The target was a bacterial plasmid stabilization protein.

Target sequence: MRRSTNTRLSIVSRYYTLSAKAQRDIHSIAKQSMANFGEMQTREYVTGLKEVLGGLAINPDKGKSFTNKSDQREYCYLRYMSHVVYYRQRERDIFIIRILHRRMLPERHL

Starting nanobody, numbered sequentially like the target: EVQLLESGGGLVQAGDSLRLSCAASGRTFSNYDTGWFRQAPGKEREFVAAIEVIIEITYYADSVKGRFTISRDNAKNTVYLQMNSLKPEDTAIYYCAAINAWVVSDIYSASSYAYWGQGTQVTVSS

Predicted structure:
């Protein structure tokens, strides 16, 4: 089990877990951002994304929900700038499924 | 969890170069930022350099900037510290350390790092 990381206080009872696809999504986002906007803008974008994910673990009700017709499952989502974080709430964490550009259709990619 | 193993330390003369390696085993290295710290006798462990995995931004302590270069080879799950123009003041045990890349943290602070290697000795004689 992942420990409470680093210097963060252990005041939260929840944490987040990234799917393998979500991890690849973030790497792709960062690579594209480096190419288009450079290091400083990319650092700000990625740091902000990490803050959003951490905040979502503390308060997972911040997002909205929908039912995906293709699998009949409920998904939650929250917009961060040009991207949408898709997640599910689980008993002890939130599970980050994908982080997709806001113009992408989630049902094709979940 | 990740296990880290440093190598490449040794005894060299002032002005020489050394290349340290930090090899990760068994786990996905792509989830971790990597830092190098050093500890001289009687001193606290101090930050040397770090590299982020997501965007490969590099960080250096002022005392090593321009002389040391950190790099990452993802195919080998290895981070390197190229140390040029070594000075007697660089003598220390060098530790590599890893921190979850997906959590906001202070990359300069040793207390932020969850996983540590056992260290490799670098001795620079005058």
């Amino acid at each position: 089990m992942r420990r409470s990381t680093n210097t963060r206080l252990s005041i939260v009872s929840r944490y987040y877990t990234l799917s393998a696809k979500a991890q690849r999504d973030i790497h792709s986002i960062a690579k594209q951002s480096m190419a288009n906007f450079g290091e400083m803008q990319t650092r700000e974008y990625v740091t902000g994304l990490k803050e959003v994910l951490g905040g979502l673990a503390i308060n997972p009700d911040k997002g909205k929900s929908f039912t995906n017709k293709s699998d009949q499952r409920e998904y939650c989502y929250l917009r961060y700038m040009s991207h949408v974080v898709y997640y599910r709430q689980r008993e002890r964490d939130i599970f980050i499924i994908r982080i997709l550009h806001r113009r992408m259709l989630p049902e094709r990619h979940l | 969890e990740v296990q880290l193993l440093e190598s490449g330390g040794g005894l060299v003369q002032a002005g020489d170069s050394l290349r340290l390696s930090c090899a990760a085993s068994g786990r996905t290295f792509s989830n971790y930022d990597t830092g190098w710290f050093r500890q001289a006798p009687g001193k606290e462990r101090e930050f040397v350099a770090a590299i982020e995995v997501i965007i490969e931004i590099t960080y250096y302590a002022d005392s090593v900037k321009g002389r040391f270069t950190i790099s990452r080879d993802n195919a080998k799950n290895t981070v390197y510290l190229q140390m040029n123009s070594l000075k007697p003041e660089d003598t220390a045990i060098y530790y590599c350390a890893a921190i979850n890349a997906w959590v906001v943290s202070d990359i300069y602070s040793a207390s932020s790092y969850a996983y540590w290697g056992q260290g490799t000795q670098v001795t620079v004689s005058s």

All structures and effects on binding described here were computed from models of the interface, not measured.

The first step combined I54V and I55K in the binder's CDR2, and predicted binding diminished. The replacements shortened one hydrophobic side chain and put a charge on its neighbour. Neither the variant nor the starting sequence could be placed reliably on the target, so contacts offered no explanation.

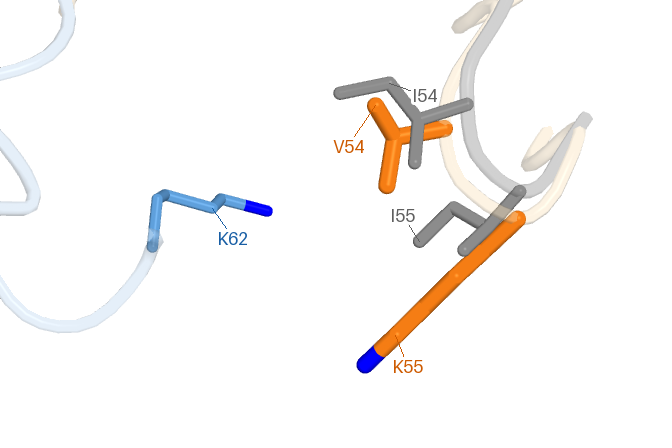
I54V and I55K near target K62, with the old binder laid onto the new pose (old side chains gray, new ones orange, target residues blue). The close-ups each come from a single predicted structure, whose polar contacts are dashed; the discussion ignores those that don't recur across predictions.

With I55Y alone, the expected result was an improvement in binding. A defined pose emerged, with the tyrosine against the target's helical residues M34, T42, R43 and V46. Its broad ring probably covered their nonpolar portions better than isoleucine could. This variant became the working design.

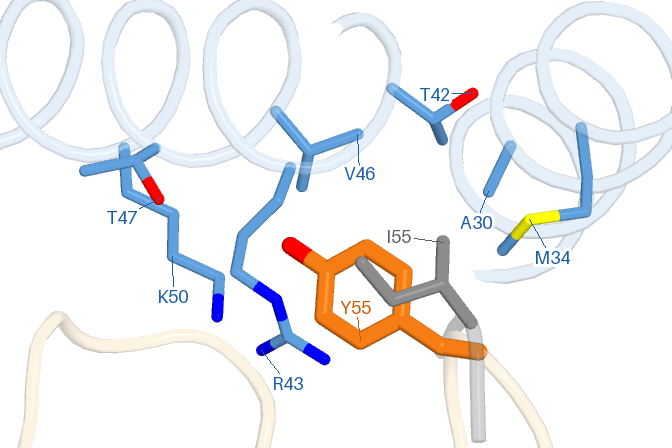
I55Y with target M34, T42, R43 and V46.

W102F, in CDR3, gave a binder predicted to be worse and was not kept. The tryptophan had lain against target L18, Q23, I26 and H27 while its backbone hydrogen-bonded to Y16. The smaller phenylalanine met only Y16 and L18, in a different pose, suggesting that the larger ring helped to settle this design's orientation.

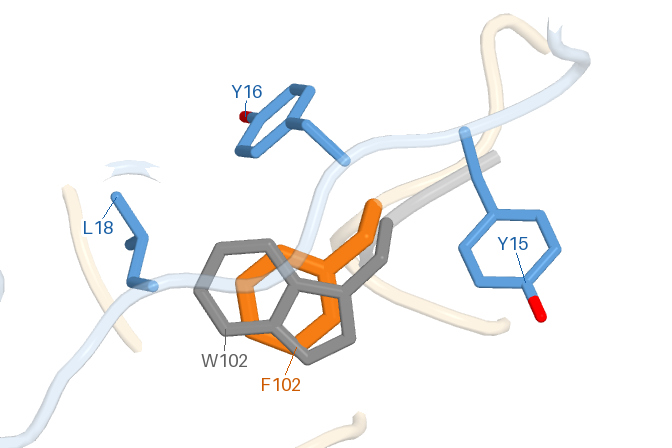
W102F with target Y15, Y16 and L18, the old binder laid onto the new pose.

In the Y59N mutant, predicted binding was greatly enhanced. The CDR2 tyrosine had hydrogen-bonded to target R43, whereas the shorter asparagine only grazed it. The contacts did not explain why giving up this bond helped. N59 joined Y55 in the working design.

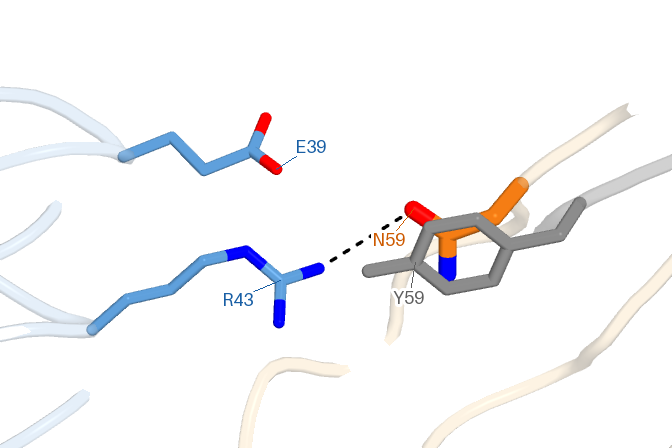
Y59N with target E39 and R43.

When the binder took on W102N, the computed result was a large loss of binding. The tryptophan's contacts, from target Y16 to H27, gave way to an uncertain pose. A small polar amide was presumably a poor cover for L18 and I26, and W102 stayed.

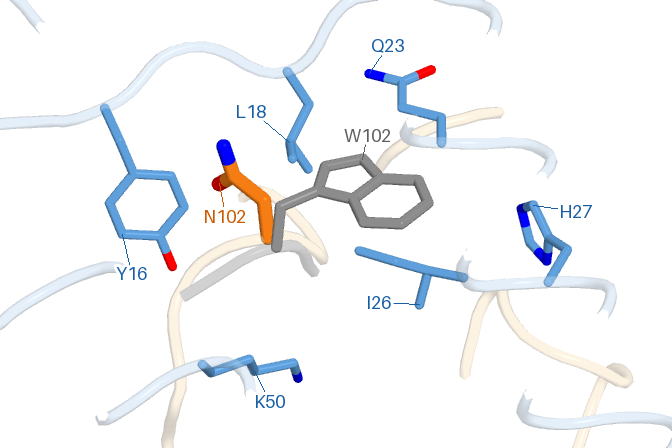
W102N laid onto the earlier pose, with target Y16, L18, Q23, I26 and H27.

The model judged Y55G a worse binder. Where tyrosine had rested against four target residues, glycine merely brushed A30 and M34. Binder I57 gained contact with target R43, but this apparently did not make up for the missing ring, and the tyrosine was retained.

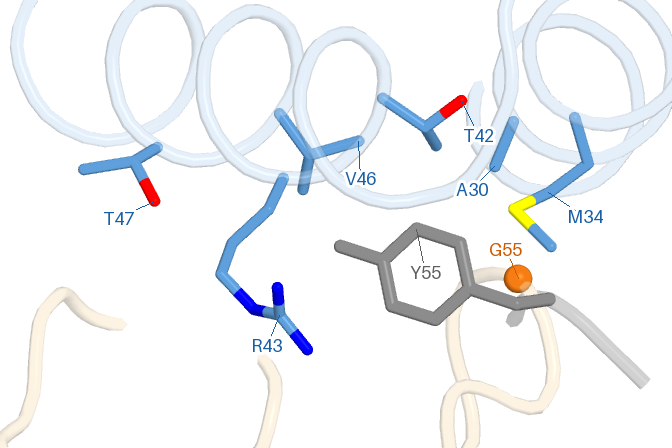
Y55G with target A30, M34, T42, R43 and V46.

The next step paired I54P with W102F, and predicted binding fell sharply. Binder I54 had sat against the hydrophobic I26 and V46 of the target, and W102 had also reached I26, but the variant had no dependable placement. Proline may have distorted CDR2, although the two effects could not be separated. Both were discarded.

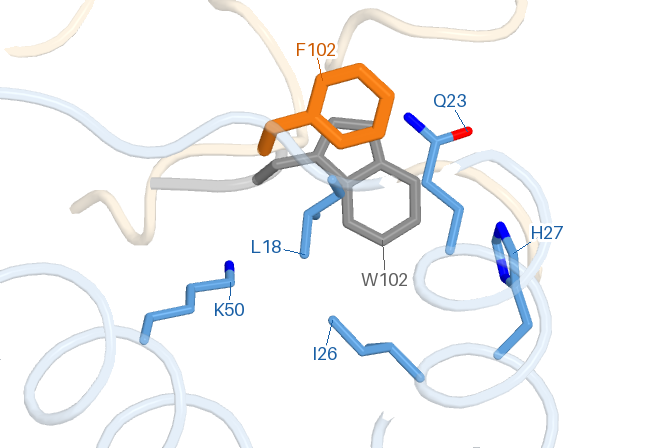
W102F from the I54P/W102F variant, laid onto the earlier pose, with target L18, Q23, I26 and H27.

Introducing E52S in CDR2 led to a large expected loss of binding. The glutamate had formed a salt bridge with target R43, while the short, neutral serine made no lasting contact. Binder I57 and the backbone of T58 now engaged R43, and V103 settled against target Y16. However, Y55 lost target R43 and V46, and I57 lost E39. The salt bridge thus seemed to organize the surrounding loop, and E52 was kept.

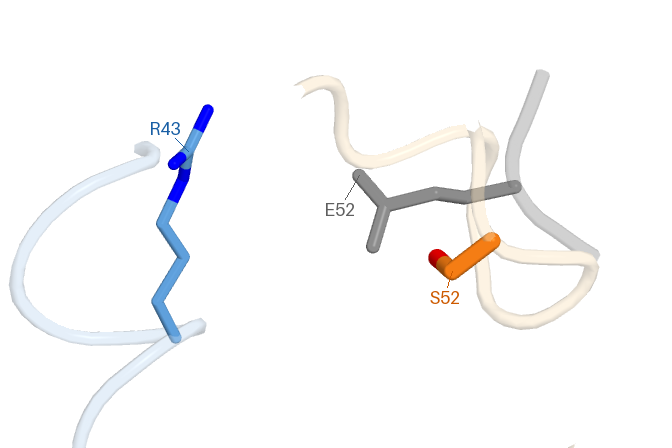
E52S with target R43.

Together, I57T in CDR2 and V103Y in CDR3 made a binder predicted to be better. Position 57 exchanged isoleucine's contact with target E39 for a hydrogen bond from threonine to R43. At 103, valine had only skimmed target Y16 and K50, whereas tyrosine lay against Y16 and hydrogen-bonded to its backbone. Either new hydroxyl could have contributed, and both replacements entered the working design.

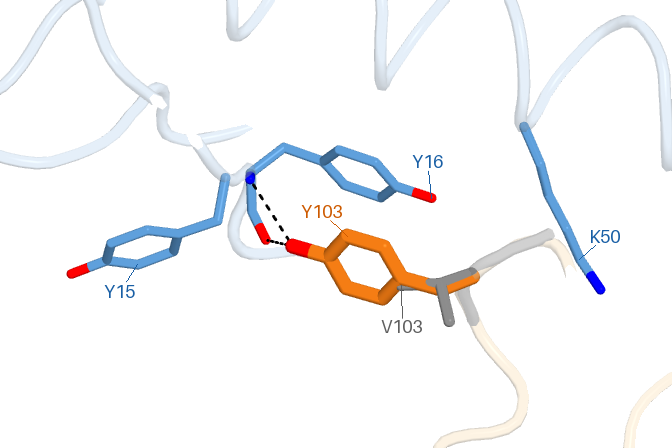
V103Y from the I57T/V103Y variant, with target Y15, Y16 and K50.

In the double mutant Y55Q and W102K, computed binding was greatly diminished. The rings that had covered the target around M34 and V46, and around L18 and I26, were replaced by flexible polar chains, and no credible pose remained. Losing both nonpolar surfaces was a plausible cause, though their shares were unknown. The pair was rejected.

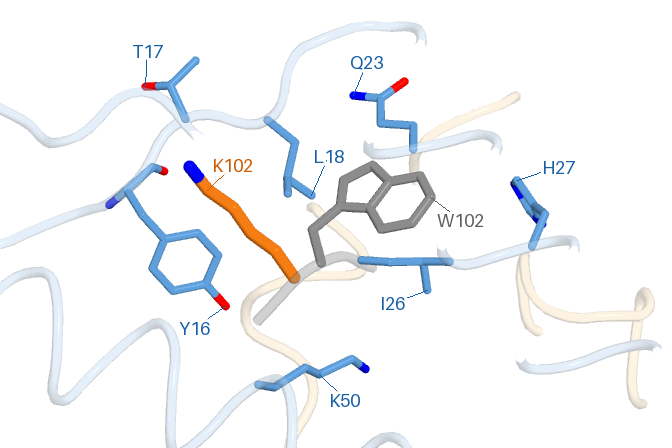
W102K from the Y55Q/W102K variant, laid onto the earlier pose, with target Y16, L18, Q23, I26 and H27.

Taking on A101G and Y103F in CDR3 was expected to weaken binding. Glycine preserved the backbone hydrogen bond to target K50. Phenylalanine stayed against target Y16 but, lacking a hydroxyl, lost the bond to its backbone. That loss, or added loop flexibility from glycine, could have been responsible. Neither replacement was adopted.

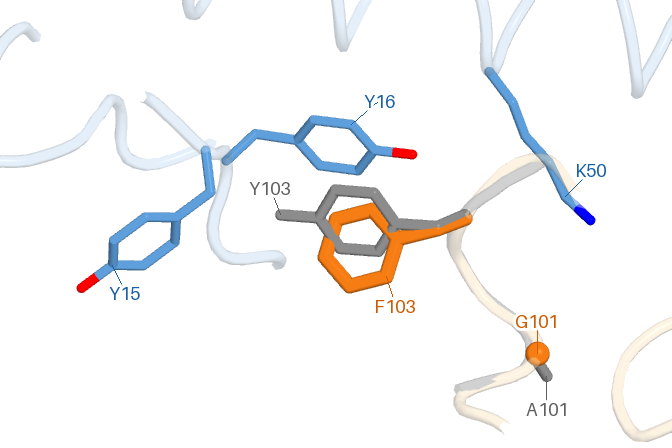
A101G and Y103F with target Y15, Y16 and K50.

W102F, tried on the current working design, was predicted to be roughly neutral. This time phenylalanine kept the backbone bond to target Y16 and the contacts with L18, Q23, I26 and H27. Binder V53 gained target H27, while Y55 lost M34. The replacements adopted since its first test may have steadied the pose enough to tolerate a smaller ring. With no clear gain, W102 remained.

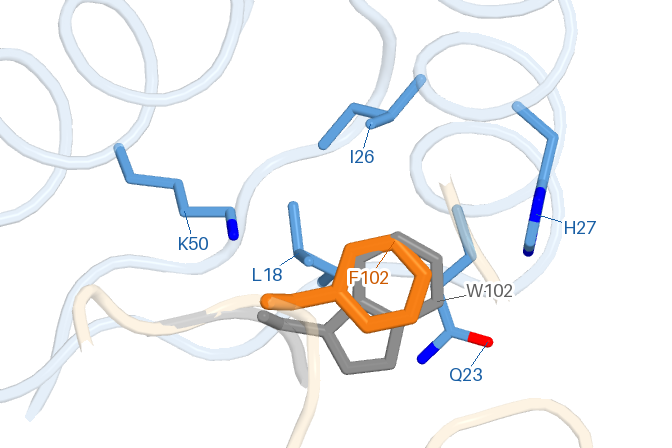
W102F with target L18, Q23, I26 and H27.

The Y108R mutant had its predicted binding largely preserved. Neither tyrosine nor arginine at this CDR3 position made a persistent contact with the target, which probably explained why so different a side chain mattered little. The working design was unchanged.

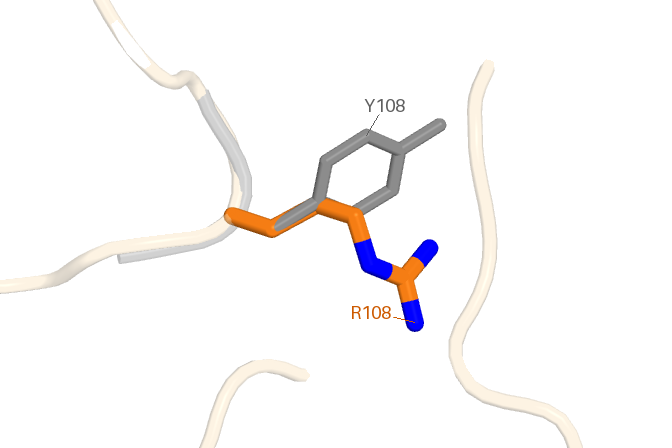
Y108R, with no target residue close enough to be drawn.

With T57D, the modelled result was a severe loss of binding. Threonine had hydrogen-bonded to target R43, but the aspartate variant found no reliable pose. Although an acid might seem a natural partner for arginine, binder E52 already filled that role and target E39 lay nearby. Repulsion among the acids was a possible cause, consistent with both uncharged residues having been tolerated here. T57 was retained.

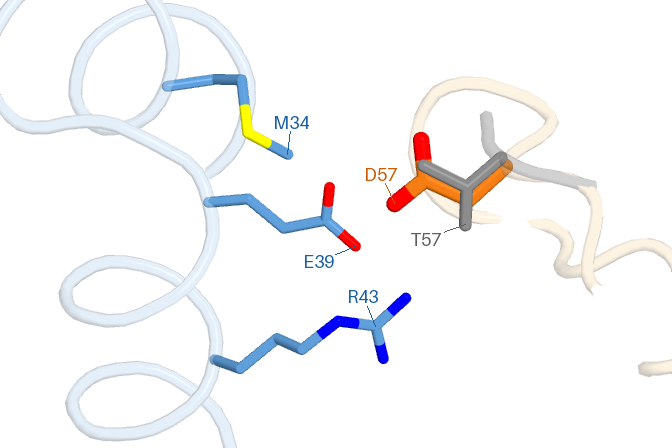
T57D laid onto the earlier pose, with target M34, E39 and R43.

Y55W was predicted to make a far worse binder and was set aside. The tyrosine's fit against target M34, T42, R43 and V46 was lost along with any well-defined pose. The bulkier double ring may not have suited the shape of this patch.

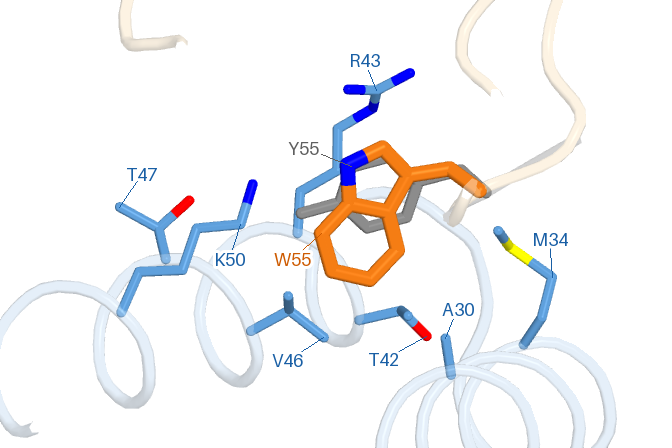
Y55W laid onto the earlier pose, with target M34, T42, R43 and V46.

Y55I and Y103V restored two starting residues, and predicted binding dropped steeply. Isoleucine still met target T42, R43 and V46 but missed M34. Valine lost the contact and hydrogen bond with target Y16 and only grazed K50. Binder I54 also lost target I26, and T57 its bond to R43. The shorter side chains seemed jointly to loosen the interface, so both tyrosines stayed.

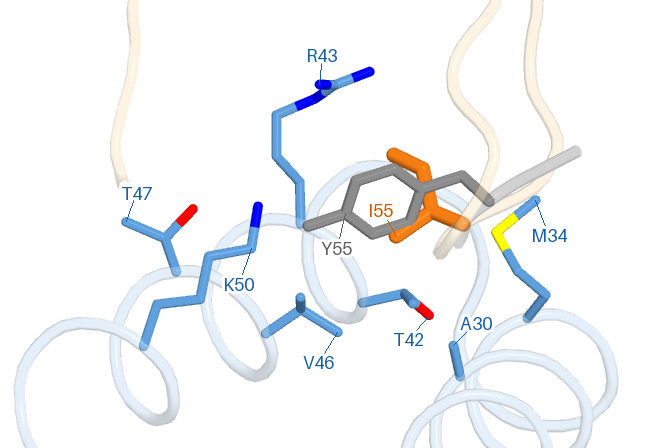
Y55I from the Y55I/Y103V variant, with target M34, T42, R43 and V46.

When V104T was introduced in CDR3, binding was expected to decline. Valine had nestled against target T47 and K50, whereas threonine made only glancing contact with Y16, K50 and E51. Because the two are similar in shape, exchanging a methyl for a hydroxyl probably spoiled a nonpolar contact. V104 was kept.

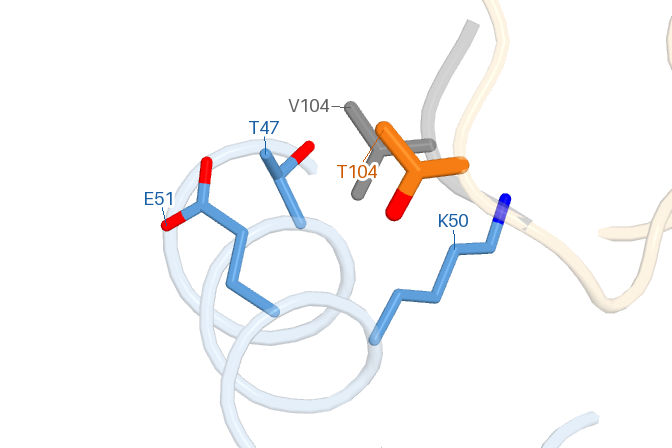
V104T with target T47, K50 and E51.

Y55H yielded a binder computed to be much worse, and it was not taken forward. The contacts with target M34, T42, R43 and V46 again gave way to an unresolved pose. Histidine is smaller and more polar than tyrosine, but since even glycine had retained a pose in an earlier design, lost surface alone was an incomplete explanation.

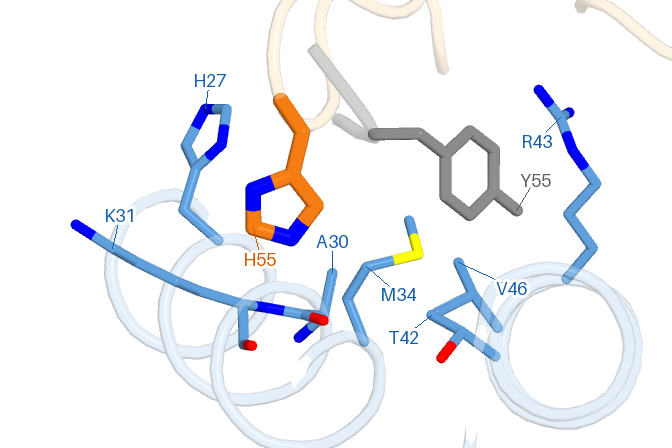
Y55H laid onto the earlier pose, with target M34, T42, R43 and V46.

The best design overall carried I55Y, I57T, Y59N and V103Y. It had a confidently modelled interface and was predicted to bind far better than the starting nanobody.

Final sequence: EVQLLESGGGLVQAGDSLRLSCAASGRTFSNYDTGWFRQAPGKEREFVAAIEVIYETTNYADSVKGRFTISRDNAKNTVYLQMNSLKPEDTAIYYCAAINAWYVSDIYSASSYAYWGQGTQVTVSS

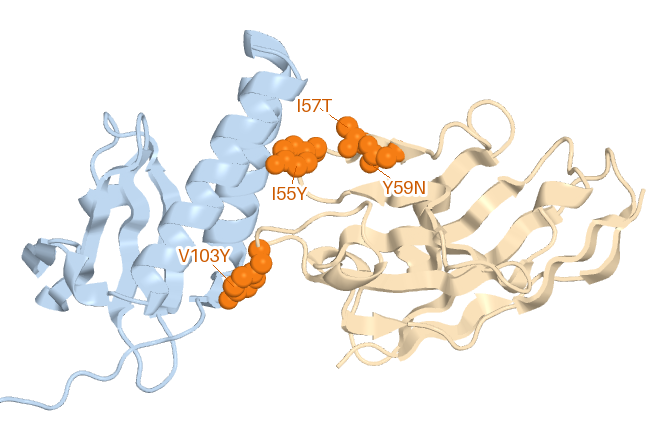
The final complex, with the target pale blue, the binder pale orange and side chains that differ from the start as orange spheres.

The predictions favored a binder that covered the target's helices with CDR2 and reached the Y16 strand with CDR3. Binder position 55 called for tyrosine against target M34, T42, R43 and V46, and no alternative tried matched it. Position 102 needed an aromatic ring over target L18, Q23, I26 and H27, with tryptophan more dependable than phenylalanine. Around target R43, the preferred arrangement was a salt bridge from binder E52, a neutral hydrogen-bonding T57, and asparagine rather than tyrosine at 59.

Binder Y103 against target Y16, and the nonpolar V104 against T47 and K50, supported this core. Binder I54 covered target I26 and V46, the A101 backbone bonded to K50, and N31 in CDR1 bonded to Q23, although none of these three was tested alone. The predictions argued against removing the charge at binder position 52, adding an acid at 57, changing the ring at 55, or placing polar side chains at 102 and 104.